Engineer: This site on pyrrolidone-carboxylate peptidase mixes nonpolar side chains on strands with loops bearing polar and charged groups. A binder has to cover the greasy parts while compensating any polar groups it takes away from water.

The target is: MARVLMTGFAPFGGESVNPSWQAVSRVAARRADVAAVELPCEFSTSLPALRAAIEEHRPSLVVCVGQAGGRAEVTPERVAVNLIDARIPDNAGEQPVDVPVVPGGPAAYFTTLPVKACVAAIREAGVPASVSHTAGTYVCNQVFYGLMHLLPEFPGVRGGFVHVPFSPEQVAASGKAAPSLSVDRIADALEALADTAVKTTEDLVVSAGAEH

The starting minibinder, of 94 residues, is: SEELAEAQRKVRLQILRALRIANEQDRAAEGMGEEEARQRRRRAARERAEEEVDDPDAVVIFFDDAEELLGFIQAANAGDPEIMRNLGKIRLYV

Predicted complex (target, then binder):
């Protein structure tokens, strides 16, 4: 059974690929302890698909990954905001504006990933990274908020969201200048992040036992 | 209640704006000294508040950085009584 569930997104916005899915599937190919699931880029179906994946795989750690064009770094997200304010339609043609992800829910959730330690580990692996304080107000933020909202139903499961840059192949195909990072380097970053998150949880359990 | 829900919505929007600004400030501060970045943020936040806040009863809160803002979000999520009492009056600046 996989201890880590990683999700990526289907292509959207006219793109033929999504580096988040390419990278998470690459990680799963490298490691038996990671399951990879592709989420639809759709407001109405992405969270049901995420819940189904968590129920199927029974992971201890969930890392949702999305594409963030224009960023040069792998950016673990610290906070999800209870807001959908979509600037473009999703892949099903829906474009919610100024509505909550969960009506009546808290204004925001914090990640349960150790984001500062994760950034440090990613940087030690040679990949540029920083902590991001906004995951936007599109499908990615909705999935992040929804993940954090549903995790209390799965005791002991921690999770969060990571945004990744375009791949060089995407940038080359677009003909436009943009920062990029290879799918292999993104996968390296995701592995470093997952190892750190698992170790931190395991370290806390060991530390509590050792002090007694 | 509809009044509480509207106040919560307004604070939610202010949090989103503040997080976007904090993220932009962190990117702009790369390569800049910590004290210089802090002073630039303080100046910009005060200028925005001077332009935007005209309610004498407003509770204006300034944050020096994203960490202070995240502390406010955590307190709000926990139902901090002072935050909840002032929910409709709070104006956030980072």
């Amino acid at each position: 059974m996989a201890r880590v569930l990683m999700t990526g997104f289907a292509p959207f916005g006219g793109e033929s690929v999504n580096p988040s899915w390419q990278a998470v599937s690459r990680v799963a190919a490298r490691r038996a302890d990671v399951a990879a699931v592709e989420l639809p880029c759709e407001f109405s179906t992405s969270l049901p698909a995420l819940r189904a994946a968590i129920e199927e795989h029974r992971p201890s750690l969930v890392v949702c990954v999305g594409q963030a064009g224009g960023r040069a770094e792998v950016t673990p997200e610290r906070v999800a905001v209870n807001l959908i304010d979509a600037r473009i339609p999703d892949n099903a043609g829906e474009q919610p504006v100024d509505v909550p992800v969960v009506p009546g829910g808290p204004a925001a959730y914090f990640t349960t990933l150790p984001v500062k330690a994760c950034v440090a580990a990613i940087r030690e692996a040679g990949v540029p990274a920083s902590v991001s304080h906004t995951a936007g107000t599109y499908v990615c933020n909705q999935v992040f908020y929804g993940l954090m909202h549903l995790l209390p139903e799965f005791p002991g499961v921690r999770g969060g969201f990571v945004h990744v840059p375009f791949s060089p192949e995407q940038v080359a195909a677009s003909g436009k200048a943009a920062p990029s990072l290879s799918v292999d380097r993104i996968a390296d970053a995701l592995e470093a992040l997952a190892d750190t998150a698992v170790k931190t949880t395991e370290d806390l359990v060991v530390s509590a036992g050792a002090e007694h | 209640s509809e009044e509480l829900a509207e106040a919560q919505r307004k604070v939610r929007l202010q949090i989103l704006r503040a997080l976007r600004i904090a993220n932009e400030q962190d990117r702009a501060a790369e390569g800049m000294g910590e004290e210089e970045a802090r002073q630039r943020r303080r100046r910009a936040a005060r200028e925005r508040a001077e332009e935007e806040v005209d309610d004498p009863d407003a509770v204006v809160i300034f944050f020096d950085d994203a960490e202070e803002l995240l502390g406010f979000i955590q307190a709000a999520n926990a139902g901090d009584p002072e935050i909840m009492r002032n929910l409709g009056k709070i104006r956030l600046y980072v």

Analyst: All structures and binding outcomes here are computed rather than measured. The binder meets the target mainly through helices 1 and 3. Each mutant is made from, and compared with, the best design so far, the incumbent.

Engineer: What comes of changing the binder's isoleucine 15 to tryptophan and leucine 19 to alanine?

Analyst: The pair is predicted to weaken binding greatly. On helix 1, Ile15 grazes the target's Ala107, while Leu19 rests against its Val79 and His133. The mutant cannot be placed reliably. Tryptophan may crowd the interface and alanine may leave a hollow, but their effects cannot be separated.

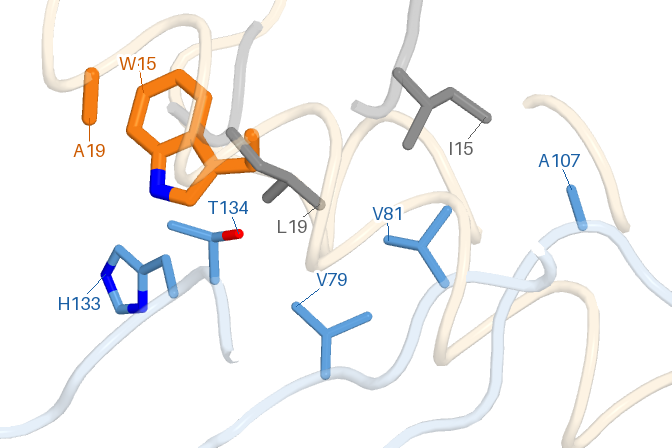
Isoleucine 15 to tryptophan and leucine 19 to alanine, overlaid on the incumbent's pose, with old side chains gray, new ones orange, and target residues including Val79, Ala107 and His133 blue. These views use one predicted model apiece and draw its polar contacts as dashes; the description keeps to bonds found in a majority of the models.

Engineer: And asparagine 77 to tyrosine?

Analyst: That is a poorer predicted binder. Asn77, on helix 3, hydrogen-bonds to the backbone of the target's Ala108. The mutant's position is uncertain, but a bulky ring probably cannot reproduce the small amide's geometry.

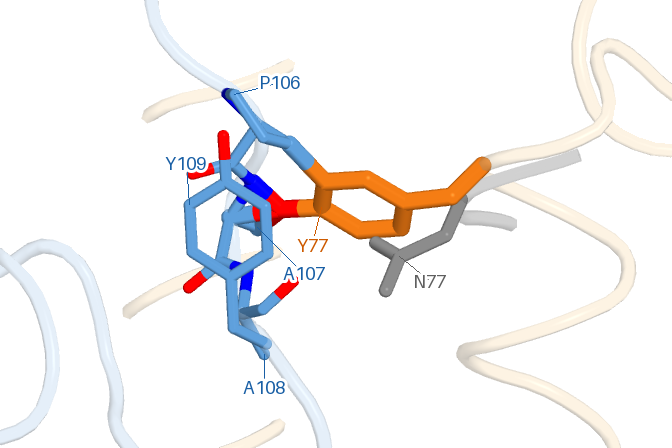
Asparagine 77 to tyrosine, beside the target's Pro106, Ala107 and Ala108.

Engineer: What about arginine 12 to leucine with arginine 27 to leucine?

Analyst: Predicted binding is essentially unchanged, so the incumbent stays. Both sit on helix 1. Leu12 still lies against the target's Asn82 and Ala107 but loses arginine's hydrogen bond to the Asn82 backbone. Leu27 makes no lasting contact and removes a positive charge near the target's Arg71. The binder's Asn23 also gains a hydrogen bond to the target's Ser132, so gains and losses may cancel.

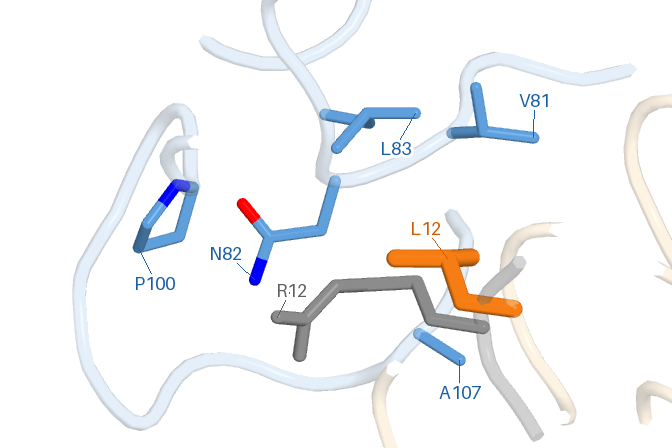
Arginine 12 to leucine, near the target's Asn82, Leu83 and Ala107.

Engineer: How does isoleucine 15 to tyrosine fare?

Analyst: It is a much poorer predicted binder. Ile15 only brushes the target's Ala107, and the mutant has no dependable pose. So light a contact does not explain the drop; my inference is that this position lacks room for an aromatic ring, which also fits the tryptophan mutant.

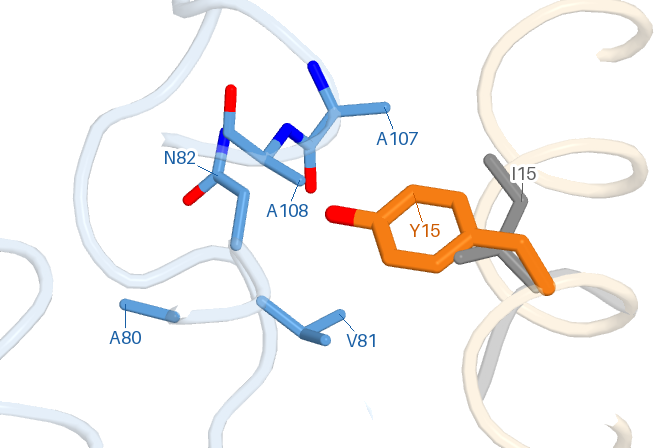
Isoleucine 15 to tyrosine, overlaid on the incumbent's pose near the target's Val81, Asn82 and Ala107.

Engineer: And isoleucine 73 to asparagine?

Analyst: This is predicted to weaken binding sharply. Ile73, on helix 3, sits against the target's Phe110, and with asparagine no clear arrangement emerges. A polar amide is probably a poor substitute for hydrocarbon against that ring.

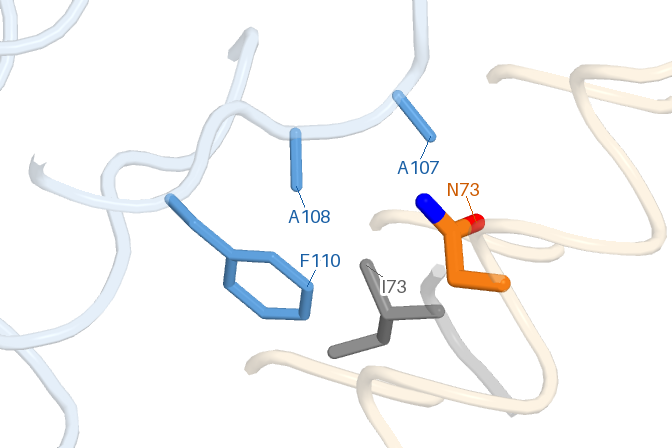
Isoleucine 73 to asparagine, overlaid on the incumbent's pose beside the target's Ala108 and Phe110.

Engineer: Suppose we combine leucine 19 to serine with leucine 70 to valine?

Analyst: The result is a far poorer predicted binder. Leu19 covers the target's Val79 and His133, and Leu70, on helix 3, meets its Arg78, Val79 and Phe110. The mutant's placement is unresolved. Both replacements are shorter, so either could cost nonpolar contact.

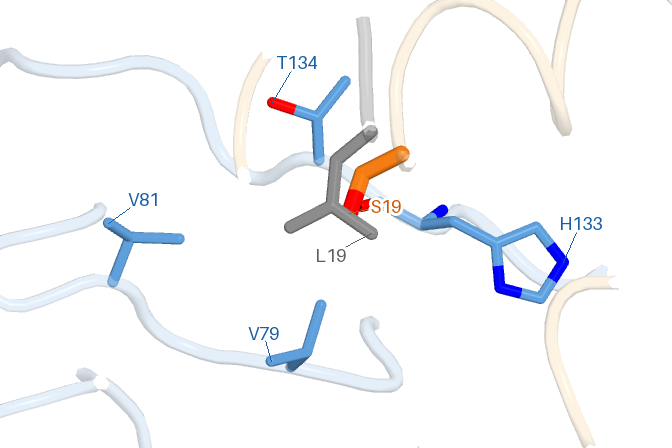
Leucine 19 to serine, with the target's Val79, Val81 and His133.

Engineer: What does alanine 22 to methionine do?

Analyst: It is predicted to strengthen binding, and this mutant becomes the incumbent. Ala22, on helix 1, has no consistent contact, whereas the longer, flexible methionine reaches the target's His133. The binder's Leu19 also picks up the target's Thr134, and Asn23 hydrogen-bonds to the target's Ser132. These gains apparently outweigh contacts lost by the binder's Ala66 and Leu70, with the target's His133 and Val79 respectively.

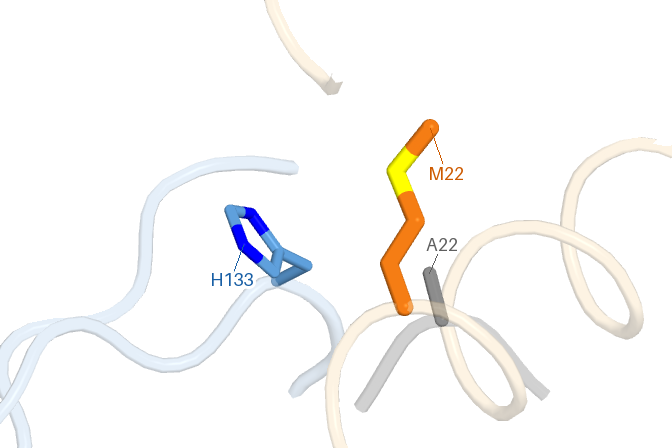
Alanine 22 to methionine, beside the target's His133.

Engineer: How about asparagine 23 to leucine?

Analyst: Binding is predicted to weaken greatly. From helix 1, Asn23 hydrogen-bonds to the target's Ser132 and His133 backbone, and also rests against His133. The mutant has no trustworthy pose. Leucine is similar in size, but its side chain cannot hydrogen-bond, suggesting that polar chemistry matters here.

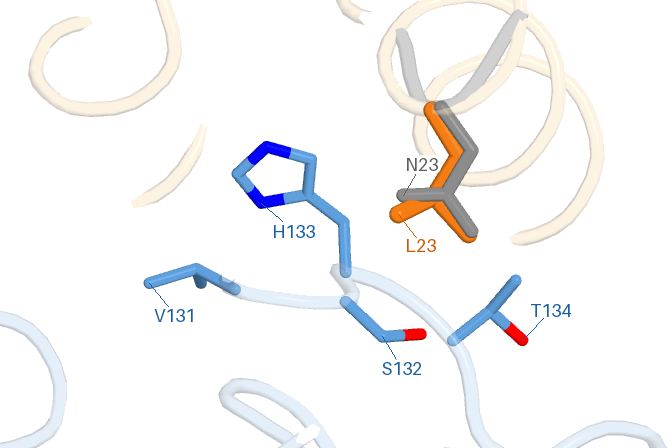
Asparagine 23 to leucine, overlaid on the incumbent's pose by the target's Ser132 and His133.

Engineer: And leucine 19 to histidine with glutamate 67 to glutamine?

Analyst: That makes a much poorer predicted binder. Leu19 contacts the target's Val79, His133 and Thr134, while Glu67, on helix 3, forms salt bridges with its Arg78 and Lys116. With no reliable model of the new contacts, either histidine's polarity or the missing charge could be responsible.

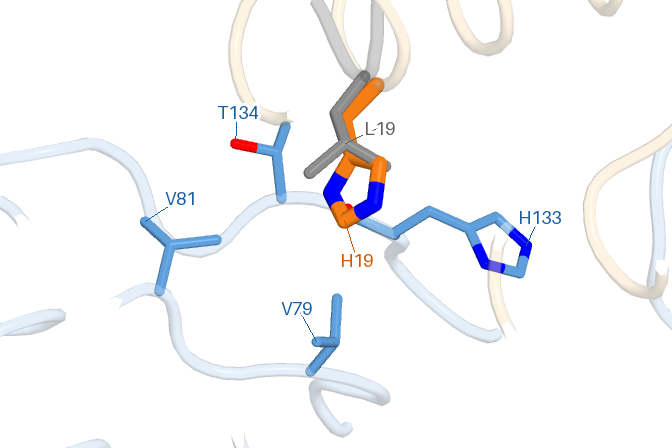
Leucine 19 to histidine, among the target's Val79, His133 and Thr134.

Engineer: What of leucine 19 to lysine with asparagine 23 to glutamine?

Analyst: Together they are predicted to weaken binding severely, and the mutant finds no convincing position. Lysine brings a charge to where leucine covers the target's Val79. Glutamine's extra carbon may misalign the amide that bonds to the target's Ser132 and His133. Neither effect is isolated.

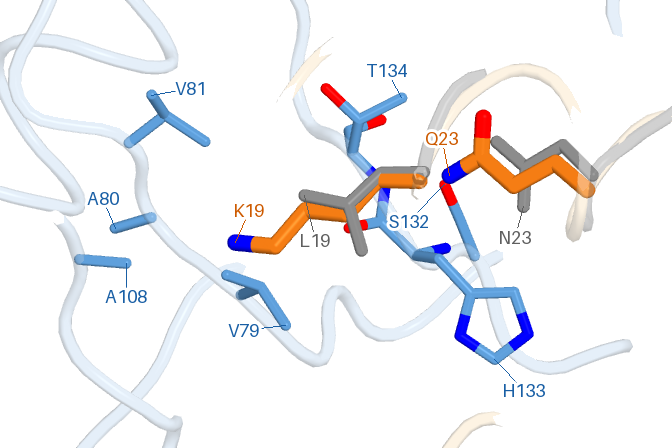
Leucine 19 to lysine and asparagine 23 to glutamine, overlaid on the incumbent's pose near the target's Val79, Ser132 and His133.

Engineer: What happens with asparagine 77 to methionine?

Analyst: It gives a far poorer predicted binder. In this incumbent, Asn77 touches the target's Pro106 and bonds to its Ala108 backbone. Methionine's contacts are uncertain, but it lacks the amide, as tyrosine does, so both probably forfeit that bond.

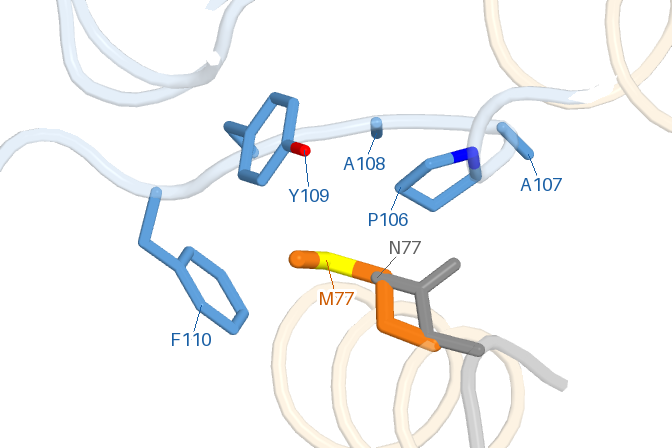
Asparagine 77 to methionine, near the target's Pro106, Ala107 and Ala108.

Engineer: And leucine 19 to serine with leucine 70 to serine?

Analyst: These are predicted to weaken binding heavily. The leucines cover target residues including Val79, His133 and Phe110, and the mutant has no well-defined pose. Small, polar serines would plausibly leave that surface poorly covered, though each mutation's share is unknown.

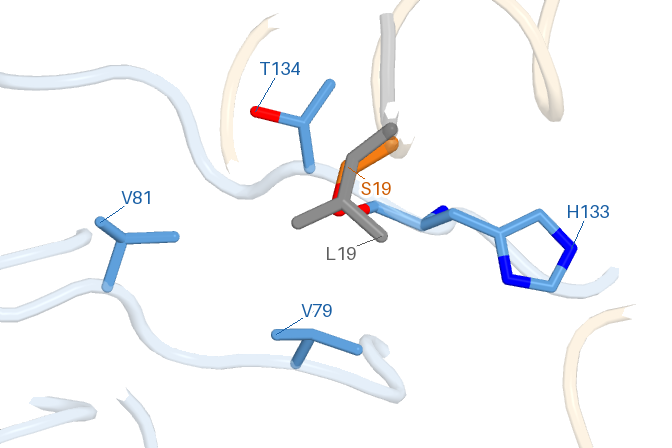
Leucine 19 to serine, beside the target's Val79, His133 and Thr134.

Engineer: How does leucine 13 to arginine with leucine 70 to tyrosine compare?

Analyst: It is a far better predicted binder, and both mutations join Met22 in the incumbent. Leu13, on helix 1, only skims the target's Leu83 and Asp98, whereas Arg13 forms a salt bridge with Asp98. Tyr70 keeps leucine's contacts with the target's Arg78 and Phe110, reaches its Val79, and hydrogen-bonds to its His133. The binder's Glu67 loses its salt bridge to the target's Lys116. The charge pairing, the hydroxyl-bearing ring or both could explain the gain.

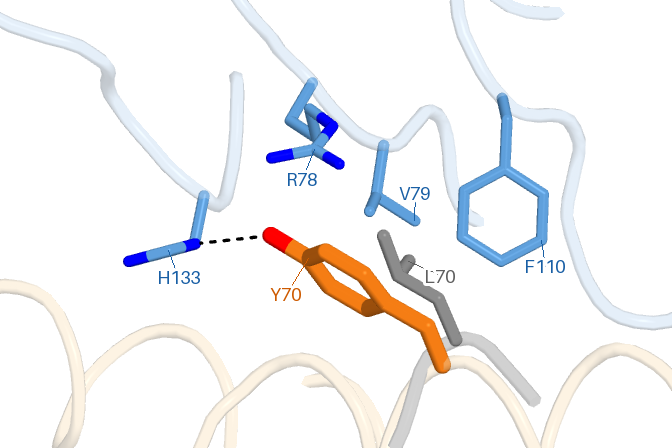
Leucine 70 to tyrosine, with the target's Arg78, Val79, Phe110 and His133.

Engineer: What about asparagine 23 to glutamine with tyrosine 70 to phenylalanine?

Analyst: The combination is predicted to weaken binding greatly. Phe70 preserves the ring's packing but has no hydroxyl to bond with the target's His133. Gln23 still bonds to the His133 backbone, yet merely touches the target's Ser132. The binder's Leu19 and Met22 lose the target's Thr134 and His133 respectively, although Ile73 gains the target's Ala108. Lost hydrogen bonding is a plausible cause, but neither mutation can be singled out.

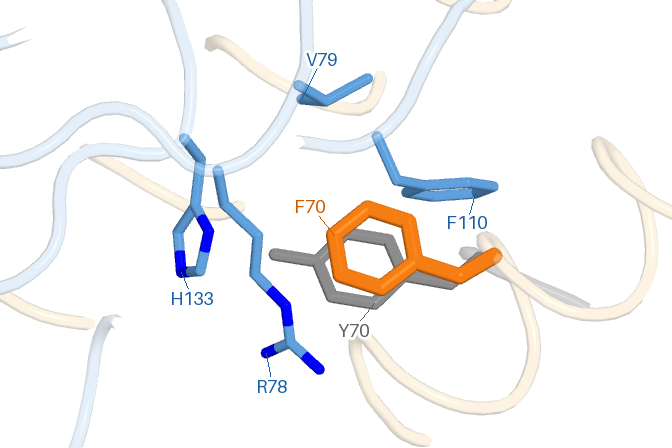
Tyrosine 70 to phenylalanine, among the target's Arg78, Val79, Phe110 and His133.

Engineer: And arginine 20 to glutamine with alanine 76 to leucine?

Analyst: This is a better predicted binder and becomes the incumbent. On helix 1, Arg20 grazes the target's Thr134 and Thr137, and Gln20 grazes only Thr134. On helix 3, Ala76 has no persistent contact, while Leu76 reaches the target's Ala107. The binder's Arg13 also gains a salt bridge to the target's Asp85. Added nonpolar contact and charge pairing may both help, but the credit belongs to the mutations jointly.

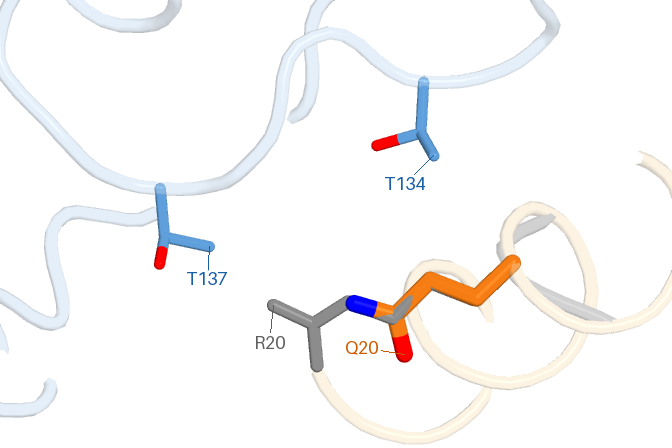
Arginine 20 to glutamine, near the target's Thr134 and Thr137.

Engineer: Which design ranks best overall?

Analyst: That incumbent, a far better predicted binder than the start. It carries Arg13, Gln20, Met22, Tyr70 and Leu76.

Its sequence is: SEELAEAQRKVRRQILRALQIMNEQDRAAEGMGEEEARQRRRRAARERAEEEVDDPDAVVIFFDDAEELYGFIQALNAGDPEIMRNLGKIRLYV

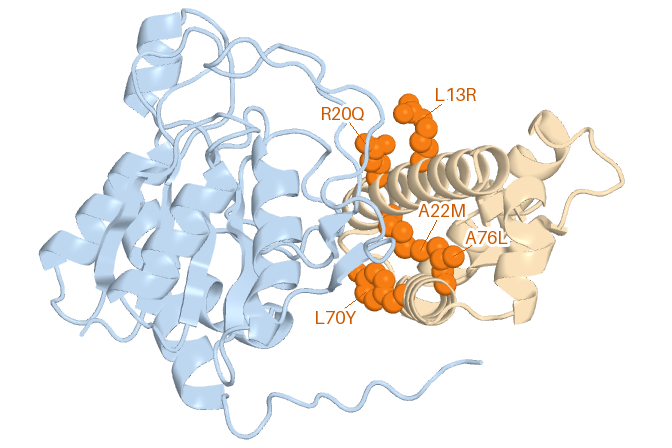
The whole final complex, with the target pale blue, the binder pale orange, and side chains that differ from the start as orange spheres.

Engineer: So what does this target want from a binder?

Analyst: The predictions favor nonpolar coverage combined with well-placed hydrogen bonds. Single mutations give the clearest support: the binder's Met22 against the target's His133, nonpolar Ile73 against the target's Phe110, and the short amides of Asn23 and Asn77 bonding to the target loops around Ser132 and Ala108.

Paired mutations suggest, less directly, keeping Leu19 over the target's Val79 and using Tyr70 to combine ring packing with a bond to the target's His133. They also support Arg13 facing the target's Asp85 and Asp98, and Leu76, accompanied by Gln20, with the leucine against the target's Ala107.

The predictions disfavor aromatic bulk at binder position 15, a polar residue at 73, and losing the amide at 23 or 77. More tentatively, they argue against small, polar or charged side chains at 19 and smaller ones at 70.